The target is a putative quinol monooxygenase from Phyllobacteriaceae.

Target sequence: MTSTVGWFIQAEIRSGKLDALKDLISEMCARSRDNEPGTIAYEWLISADGTTGHLHERYADSDAALTHLASFGENFAERFMPLVGALNMSVYGSPSEALSRELADMEPVYFEKVDGFAR

Starting nanobody, numbered sequentially along its chain: QVQLVESGGGLVQAGGSLRLSCAASGFTSSIYGMHWYRQAPGKEREWVAAIYVSSGSTHYADSVKGRFTISRDNAKNTVYLQMNSLKPEDTAVYYCNVVVEKGKFSFDDYWGQGTQVTVSA

Every structure and effect here is computed rather than measured, by comparing predicted interfaces.

## Design 1: Y52->L

The binder's Y52, in CDR2, rests against target E78 and R79. Would Y52->L be preferred over the starting design, our reference, for engaging the target?

Prediction: No, the reference is expected to bind far better. The variant finds no reliable position on the target. Leucine is hydrophobic, but probably cannot replace a flat ring lying along those long side chains.

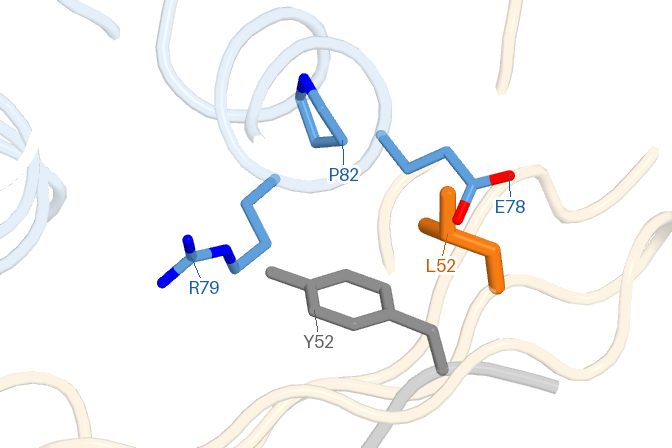
Y52->L beside target E78, R79 and P82, with the old side chain gray, the new one orange and target residues blue. Throughout, dashed lines are the polar contacts of just the one model drawn; a bond that most other predictions lack is treated as absent in the text.

## Design 2: Y32->F

In CDR1, the binder's Y32 hydrogen-bonds to the target's E78 backbone and lies against E78 and P82. True or false: with Y32->F, modelled binding falls short of the reference?

Prediction: True, and by a large margin. No convincing complex emerges. Only the hydroxyl has been removed, which suggests that its hydrogen bond helps anchor the binder.

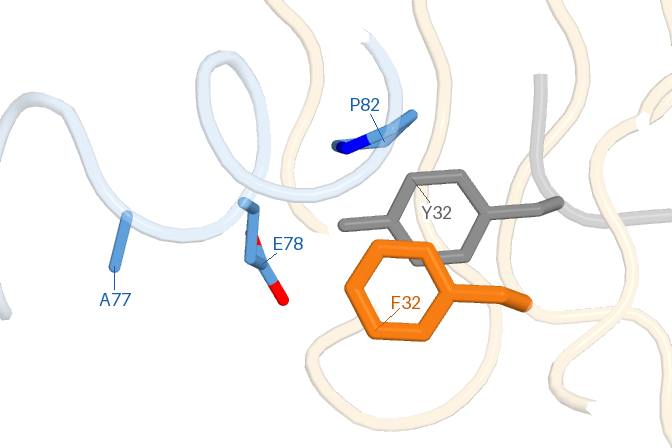
Y32->F with target A77, E78 and P82.

## Design 3: Y52->N + K104->Y

The binder's Y52 contacts target E78 and R79, while K104 in CDR3 forms a salt bridge with target D105. Is Y52->N + K104->Y worth making?

Prediction: Probably not; binding is predicted to fall sharply. The binder's placement becomes uncertain. Losing either the ring at 52 or the charge pair could be responsible.

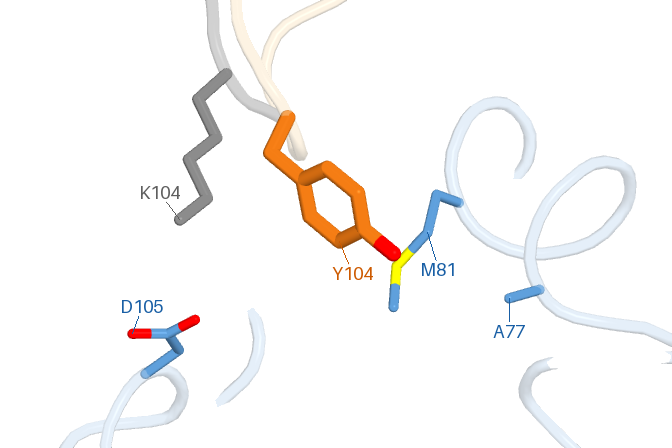
K104->Y overlaid on the earlier pose, near target A77, M81 and D105.

## Design 4: Y32->W + D108->S

The binder's Y32 bonds to the target's E78 backbone, while D108 in CDR3 only grazes target R14. Would Y32->W + D108->S be preferred over the reference?

Prediction: No, the reference is expected to bind better. W32 keeps the hydrogen bond and the packing, and binder V99 and K104 settle against target P82 and D105, respectively. However, the binder's framework W47 loses its hold on target D19 and D23. The larger ring may nudge the binder, though either change could contribute.

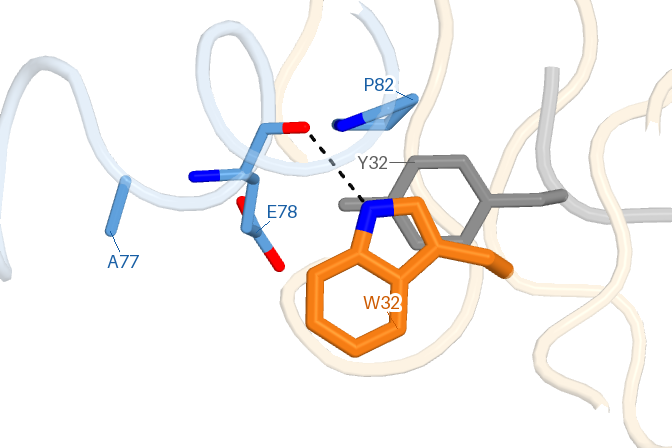
Y32->W with target A77, E78 and P82.

## Design 5: H59->Q + F107->V

The binder's H59, in CDR2, touches and hydrogen-bonds to target R79. Its F107, in CDR3, covers target M81 and P82 and makes a backbone hydrogen bond to target R14. True or false: H59->Q + F107->V weakens predicted binding?

Prediction: True, greatly. There is no dependable bound arrangement to inspect. Valine may be too short to cover the hydrophobic patch, and glutamine may be a poor substitute for the histidine ring.

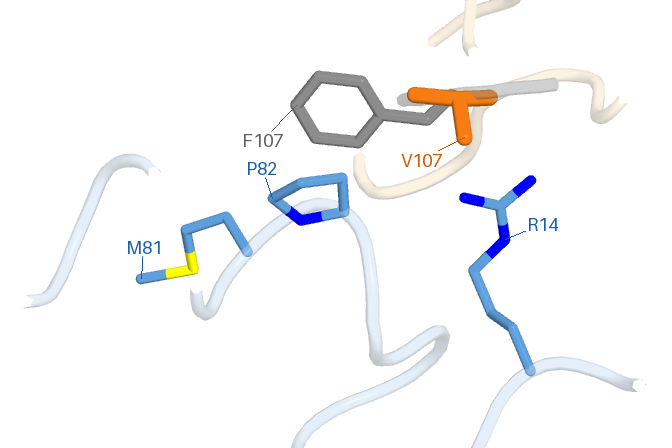
F107->V overlaid on the earlier pose, near target R14, M81 and P82.

## Design 6: Y52->E

Consider Y52->E, where the binder's ring meets target E78 and R79. Is it worth it?

Prediction: Probably not; a steep drop in binding is expected. The variant cannot be placed with confidence. Glutamate could pair with R79, but it also brings a like charge near E78. Since leucine fares badly too, the missing tyrosine is the simpler explanation.

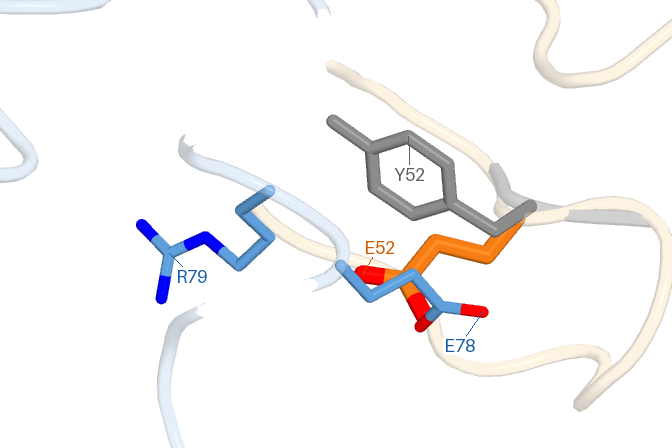
Y52->E overlaid on the earlier pose, near target E78 and R79.

## Design 7: Y52->R + K104->F

The binder's Y52 lies along target E78 and R79, and its K104 pairs with target D105. Would Y52->R + K104->F engage the target better than the reference?

Prediction: No, the reference is far ahead in computed binding. No clear binding mode appears. Arginine might attract E78 but repel R79, and it again removes the ring. The cost of changing K104 cannot be separated out.

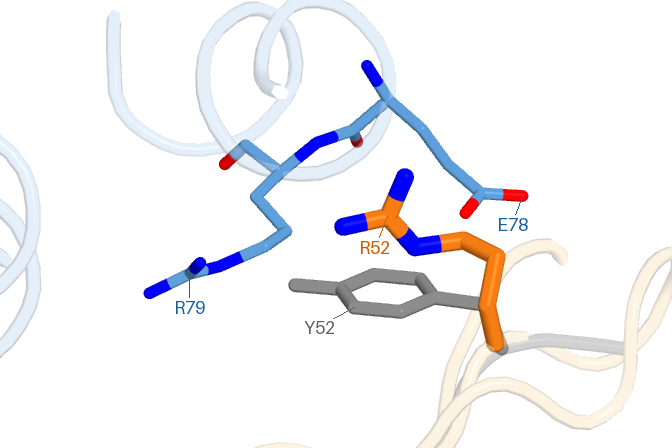
Y52->R overlaid on the earlier pose, near target E78 and R79.

## Design 8: S30->G + S106->E

Neither S30 in the binder's CDR1 nor S106 in its CDR3 touches the target consistently. True or false: with S30->G + S106->E, modelled binding falls short of the reference?

Prediction: False; it is expected to bind better. E106 just brushes target R14, and the binder shifts. Its W47 and H59 now lean on target R79 and N75, respectively, while its E44 approaches the like-charged target D19. Binder Y37 loses its hydrogen bond to target K17, and W47 leaves target D19 and A20.

Attraction to R14 or a more flexible CDR1 may help, but the contacts do not clearly explain the gain. Both changes enter the reference.

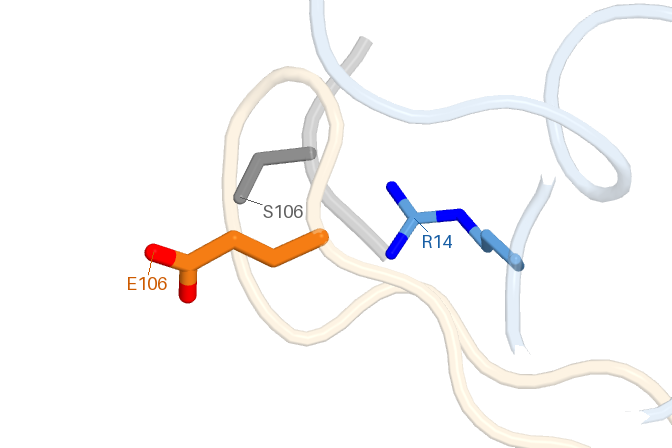
S106->E with target R14.

## Design 9: V99->D

The binder's V99, in CDR3, sits against target P82. Is V99->D worth making?

Prediction: Probably, yes. A gain in binding is predicted. D99 still touches P82 and adds a salt bridge to target K17. The binder moves again, giving up the contacts it has just gained: W47 returns to target D19, A20 and D23, and binder E44 leaves D19.

Aspartate likely suits this spot because it is close to valine in size and complements the nearby lysine. This design becomes the reference.

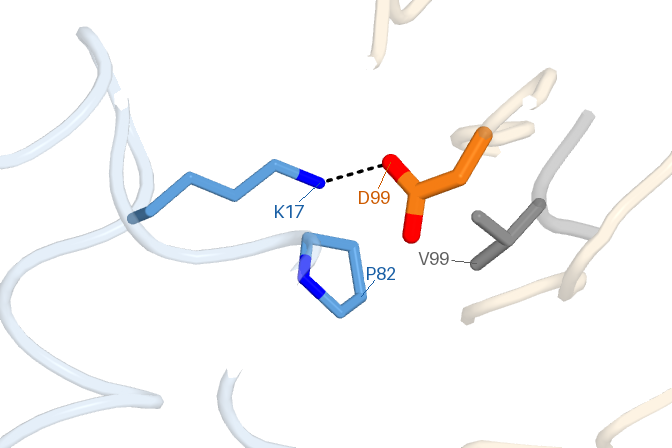
V99->D with target K17 and P82.

## Design 10: Y32->F + D99->I

The binder's Y32 bonds to the target's E78 backbone, and its D99 pairs with target K17. Would Y32->F + D99->I be preferred over the reference?

Prediction: No, the reference is expected to bind far better. Both new residues keep their packing but lose the polar bonds, and binder W47 slides from target D19, A20 and D23 to R79. Filling the space is apparently not enough.

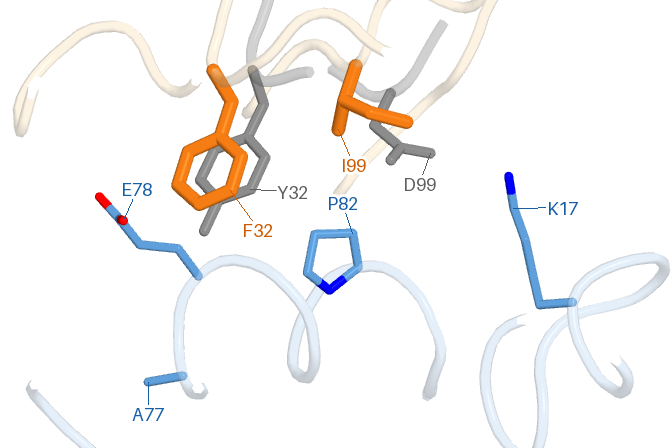
Y32->F + D99->I with target K17, A77, E78 and P82.

## Design 11: S55->F + D109->P

The binder's S55, in CDR2, hydrogen-bonds to target E78. Its D109, in CDR3, forms salt bridges with target R14 and K17. True or false: S55->F + D109->P weakens predicted binding?

Prediction: True, severely. The complex is too uncertain to read. Phenylalanine offers bulk in place of a hydroxyl, while proline removes a charge and restricts the backbone; either could be disruptive.

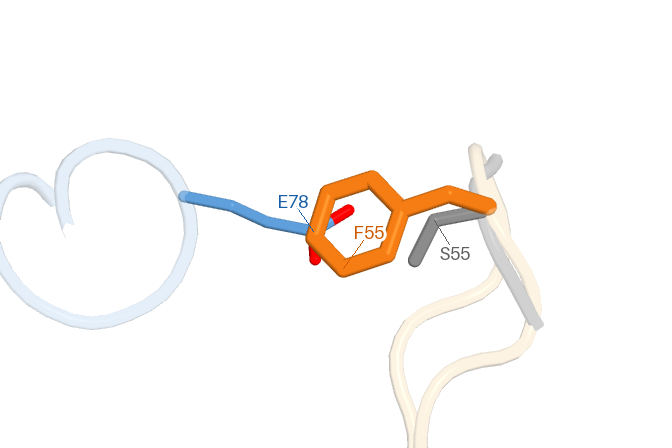
S55->F overlaid on the earlier pose, near target E78.

## Design 12: D99->I + E106->N

The binder's D99 pairs with target K17, while its E106 now has no lasting target contact. Is D99->I + E106->N worthwhile?

Prediction: Probably not; binding is predicted to fall a long way. I99 touches target P82 without the salt bridge, N106 has no regular partner, and binder W47 loses target D19, A20 and D23. The lost bridge is the likelier cause, although both changes remove negative charge.

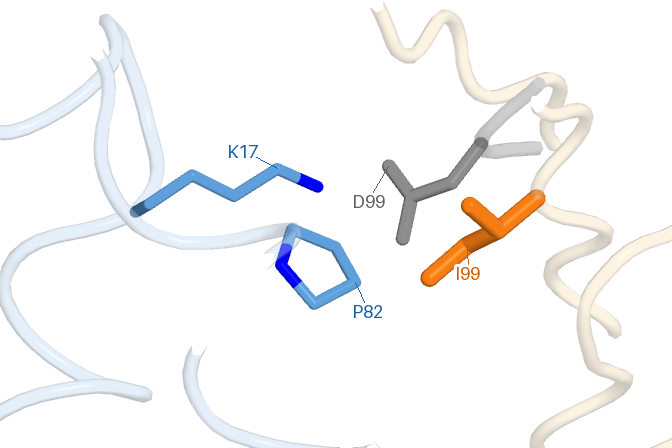
D99->I with target K17 and P82.

## Design 13: K104->S + D109->E

The binder's K104 pairs with target D105, and its D109 with target R14 and K17. Would K104->S + D109->E be favored over the reference?

Prediction: No, computed binding is much better for the reference. The variant has no trustworthy placement. Serine cannot form the lysine's salt bridge, and glutamate may carry its charge too far out to suit both partners.

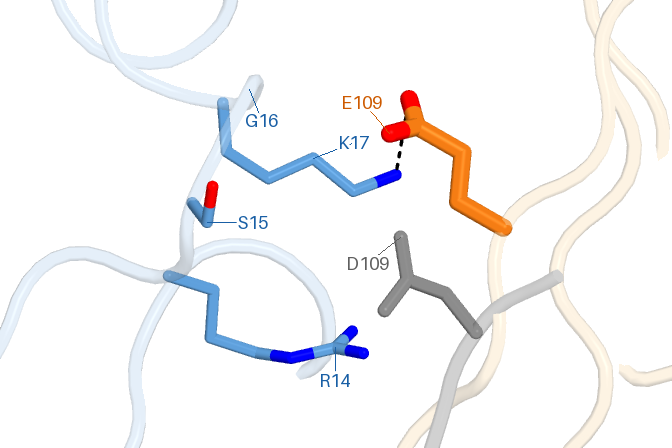
D109->E with target R14, S15, G16 and K17.

## Design 14: S54->K + K102->L

The binder's S54 in CDR2 and K102 in CDR3 make no persistent contact with the target. True or false: with S54->K + K102->L, modelled binding falls short of the reference?

Prediction: False; better binding is expected. K54 lightly touches target E78, L102 still has no regular partner, and binder D108 gains a salt bridge to target R14. A positive charge near E78 may help, as may a subtle adjustment of CDR3, but neither change can be credited alone. Both are carried into the reference.

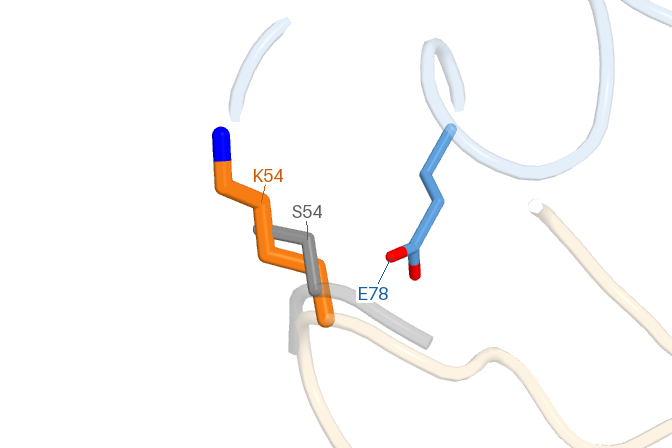
S54->K with target E78.

## Design 15: Y52->N + D99->M

The binder's Y52 rests on target E78 and R79, and its D99 meets target K17 and P82. Is Y52->N + D99->M worth trying?

Prediction: Probably not; a large loss of binding is predicted. No well-defined complex results. Both the ring and the salt-bridging charge are gone, and earlier designs suggest that each matters.

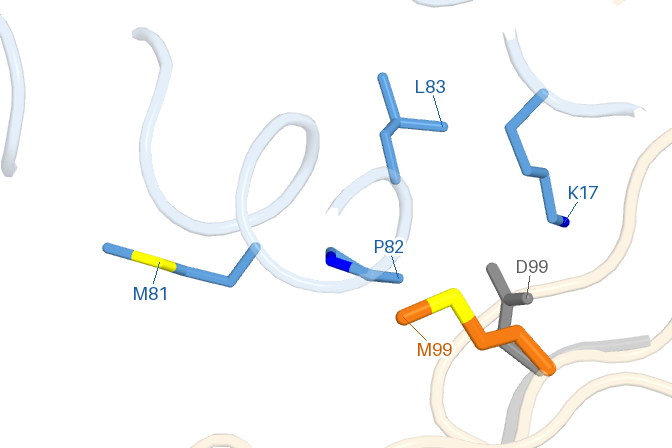
D99->M overlaid on the earlier pose, near target K17, M81, P82 and L83.

## Design 16: S57->A + D108->L

The binder's S57, in CDR2, hydrogen-bonds to target E78, and its D108 pairs with target R14. Would S57->A + D108->L be preferred over the reference?

Prediction: No; the two are expected to bind about equally, so the reference stays. Both new residues merely skim their partners. Binder H59 also loses its hydrogen bond to target R79, while binder K104 gains packing with target D105. The lost bonds may be dispensable because other binder residues still hold E78, R79 and R14.

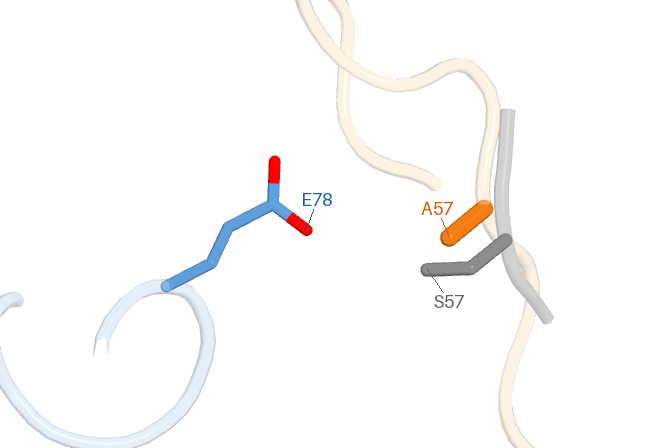
S57->A with target E78.

## Design 17: Y32->T + D99->I

The binder's Y32 bonds to the target's E78 backbone and its D99 to target K17; both touch target P82. True or false: Y32->T + D99->I weakens predicted binding?

Prediction: True, by a wide margin. T32 scarcely reaches E78, and I99 keeps only P82. Binder S57, D108 and W111 lose interactions with target E78, R14 and G16, respectively, although binder W47 and K54 gain some with target D19 and E78. Threonine's hydroxyl probably sits on too short a side chain, compounding the lost salt bridge.

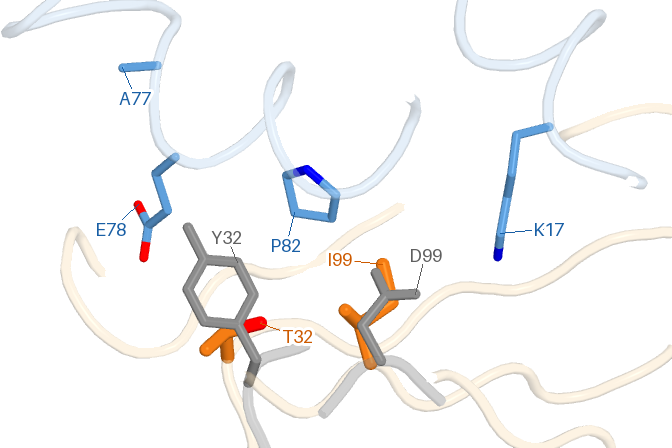
Y32->T + D99->I with target K17, A77, E78 and P82.

## Design 18: F107->Y + D108->A

The binder's F107 covers target M81 and P82, and both it and binder D108 bond to target R14. Is F107->Y + D108->A worth it?

Prediction: Probably not; binding is predicted to fall. Y107 keeps the same contacts, while A108 hardly meets R14. Design 16 tolerates losing that salt bridge, so suspicion falls on the new hydroxyl beside a hydrophobic patch, though this pair cannot prove it.

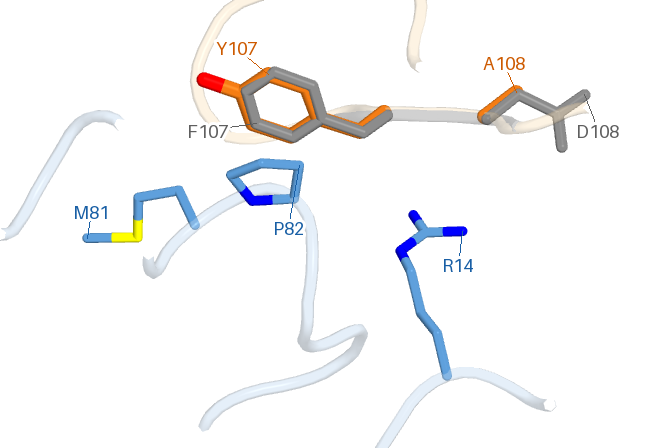
F107->Y + D108->A with target R14, M81 and P82.

## Design 19: Y32->F

In the current reference, binder Y32 still bonds to the target's E78 backbone and lies against E78 and P82. Would Y32->F be preferred in this setting?

Prediction: No, the reference is expected to bind far better. F32 keeps the packing without the hydrogen bond, and binder W47 loses its bond to target D19 and its contact with D23, although binder K104 gains packing with target D105. The hydroxyl appears to help seat the whole binder.

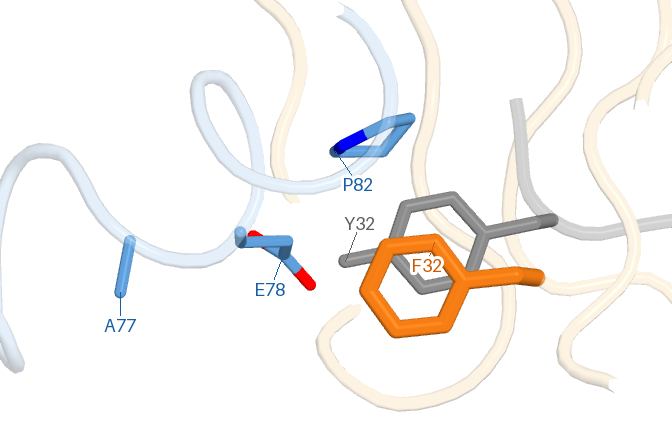
Y32->F with target A77, E78 and P82.

## What this target wants

The best design overall is design 14, which carries S30->G + S54->K + V99->D + K102->L + S106->E. Its interface is modelled with confidence, and it is predicted to bind far better than the start.

Final sequence: QVQLVESGGGLVQAGGSLRLSCAASGFTSGIYGMHWYRQAPGKEREWVAAIYVKSGSTHYADSVKGRFTISRDNAKNTVYLQMNSLKPEDTAVYYCNVDVELGKFEFDDYWGQGTQVTVSA

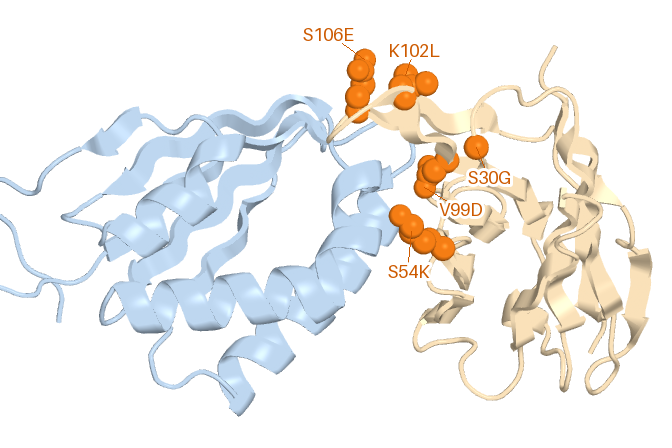
The final complex, with the target pale blue, the binder pale orange and side chains that differ from the start as orange spheres.

Along the target helix bearing E78, R79, M81 and P82, the predictions favor aromatic residues on the binder. Position 32 does best with tyrosine, which both packs and donates a hydrogen bond. Position 52 also favors tyrosine over every replacement tried, none of them aromatic. Phenylalanine appears to suit position 107, though that evidence comes from paired changes.

Facing target R14 and K17, the predictions favor an acidic CDR3, most clearly aspartate at 99 and probably aspartate at 109. Binder S55, H59 and K104 are sensible to keep for their polar bonds, although none is changed alone, whereas S57 and D108 can be replaced together at no evident cost. Positions with little direct contact, such as 30, 54, 102 and 106, offer room for predicted gains.

The predictions argue against removing the hydroxyl at binder position 32, giving up the ring at 52, or putting a hydrophobic residue at 99. They also suggest watching framework W47, which loses contacts around target D19 and D23 in several poorer designs, though design 8 improves despite a similar shift.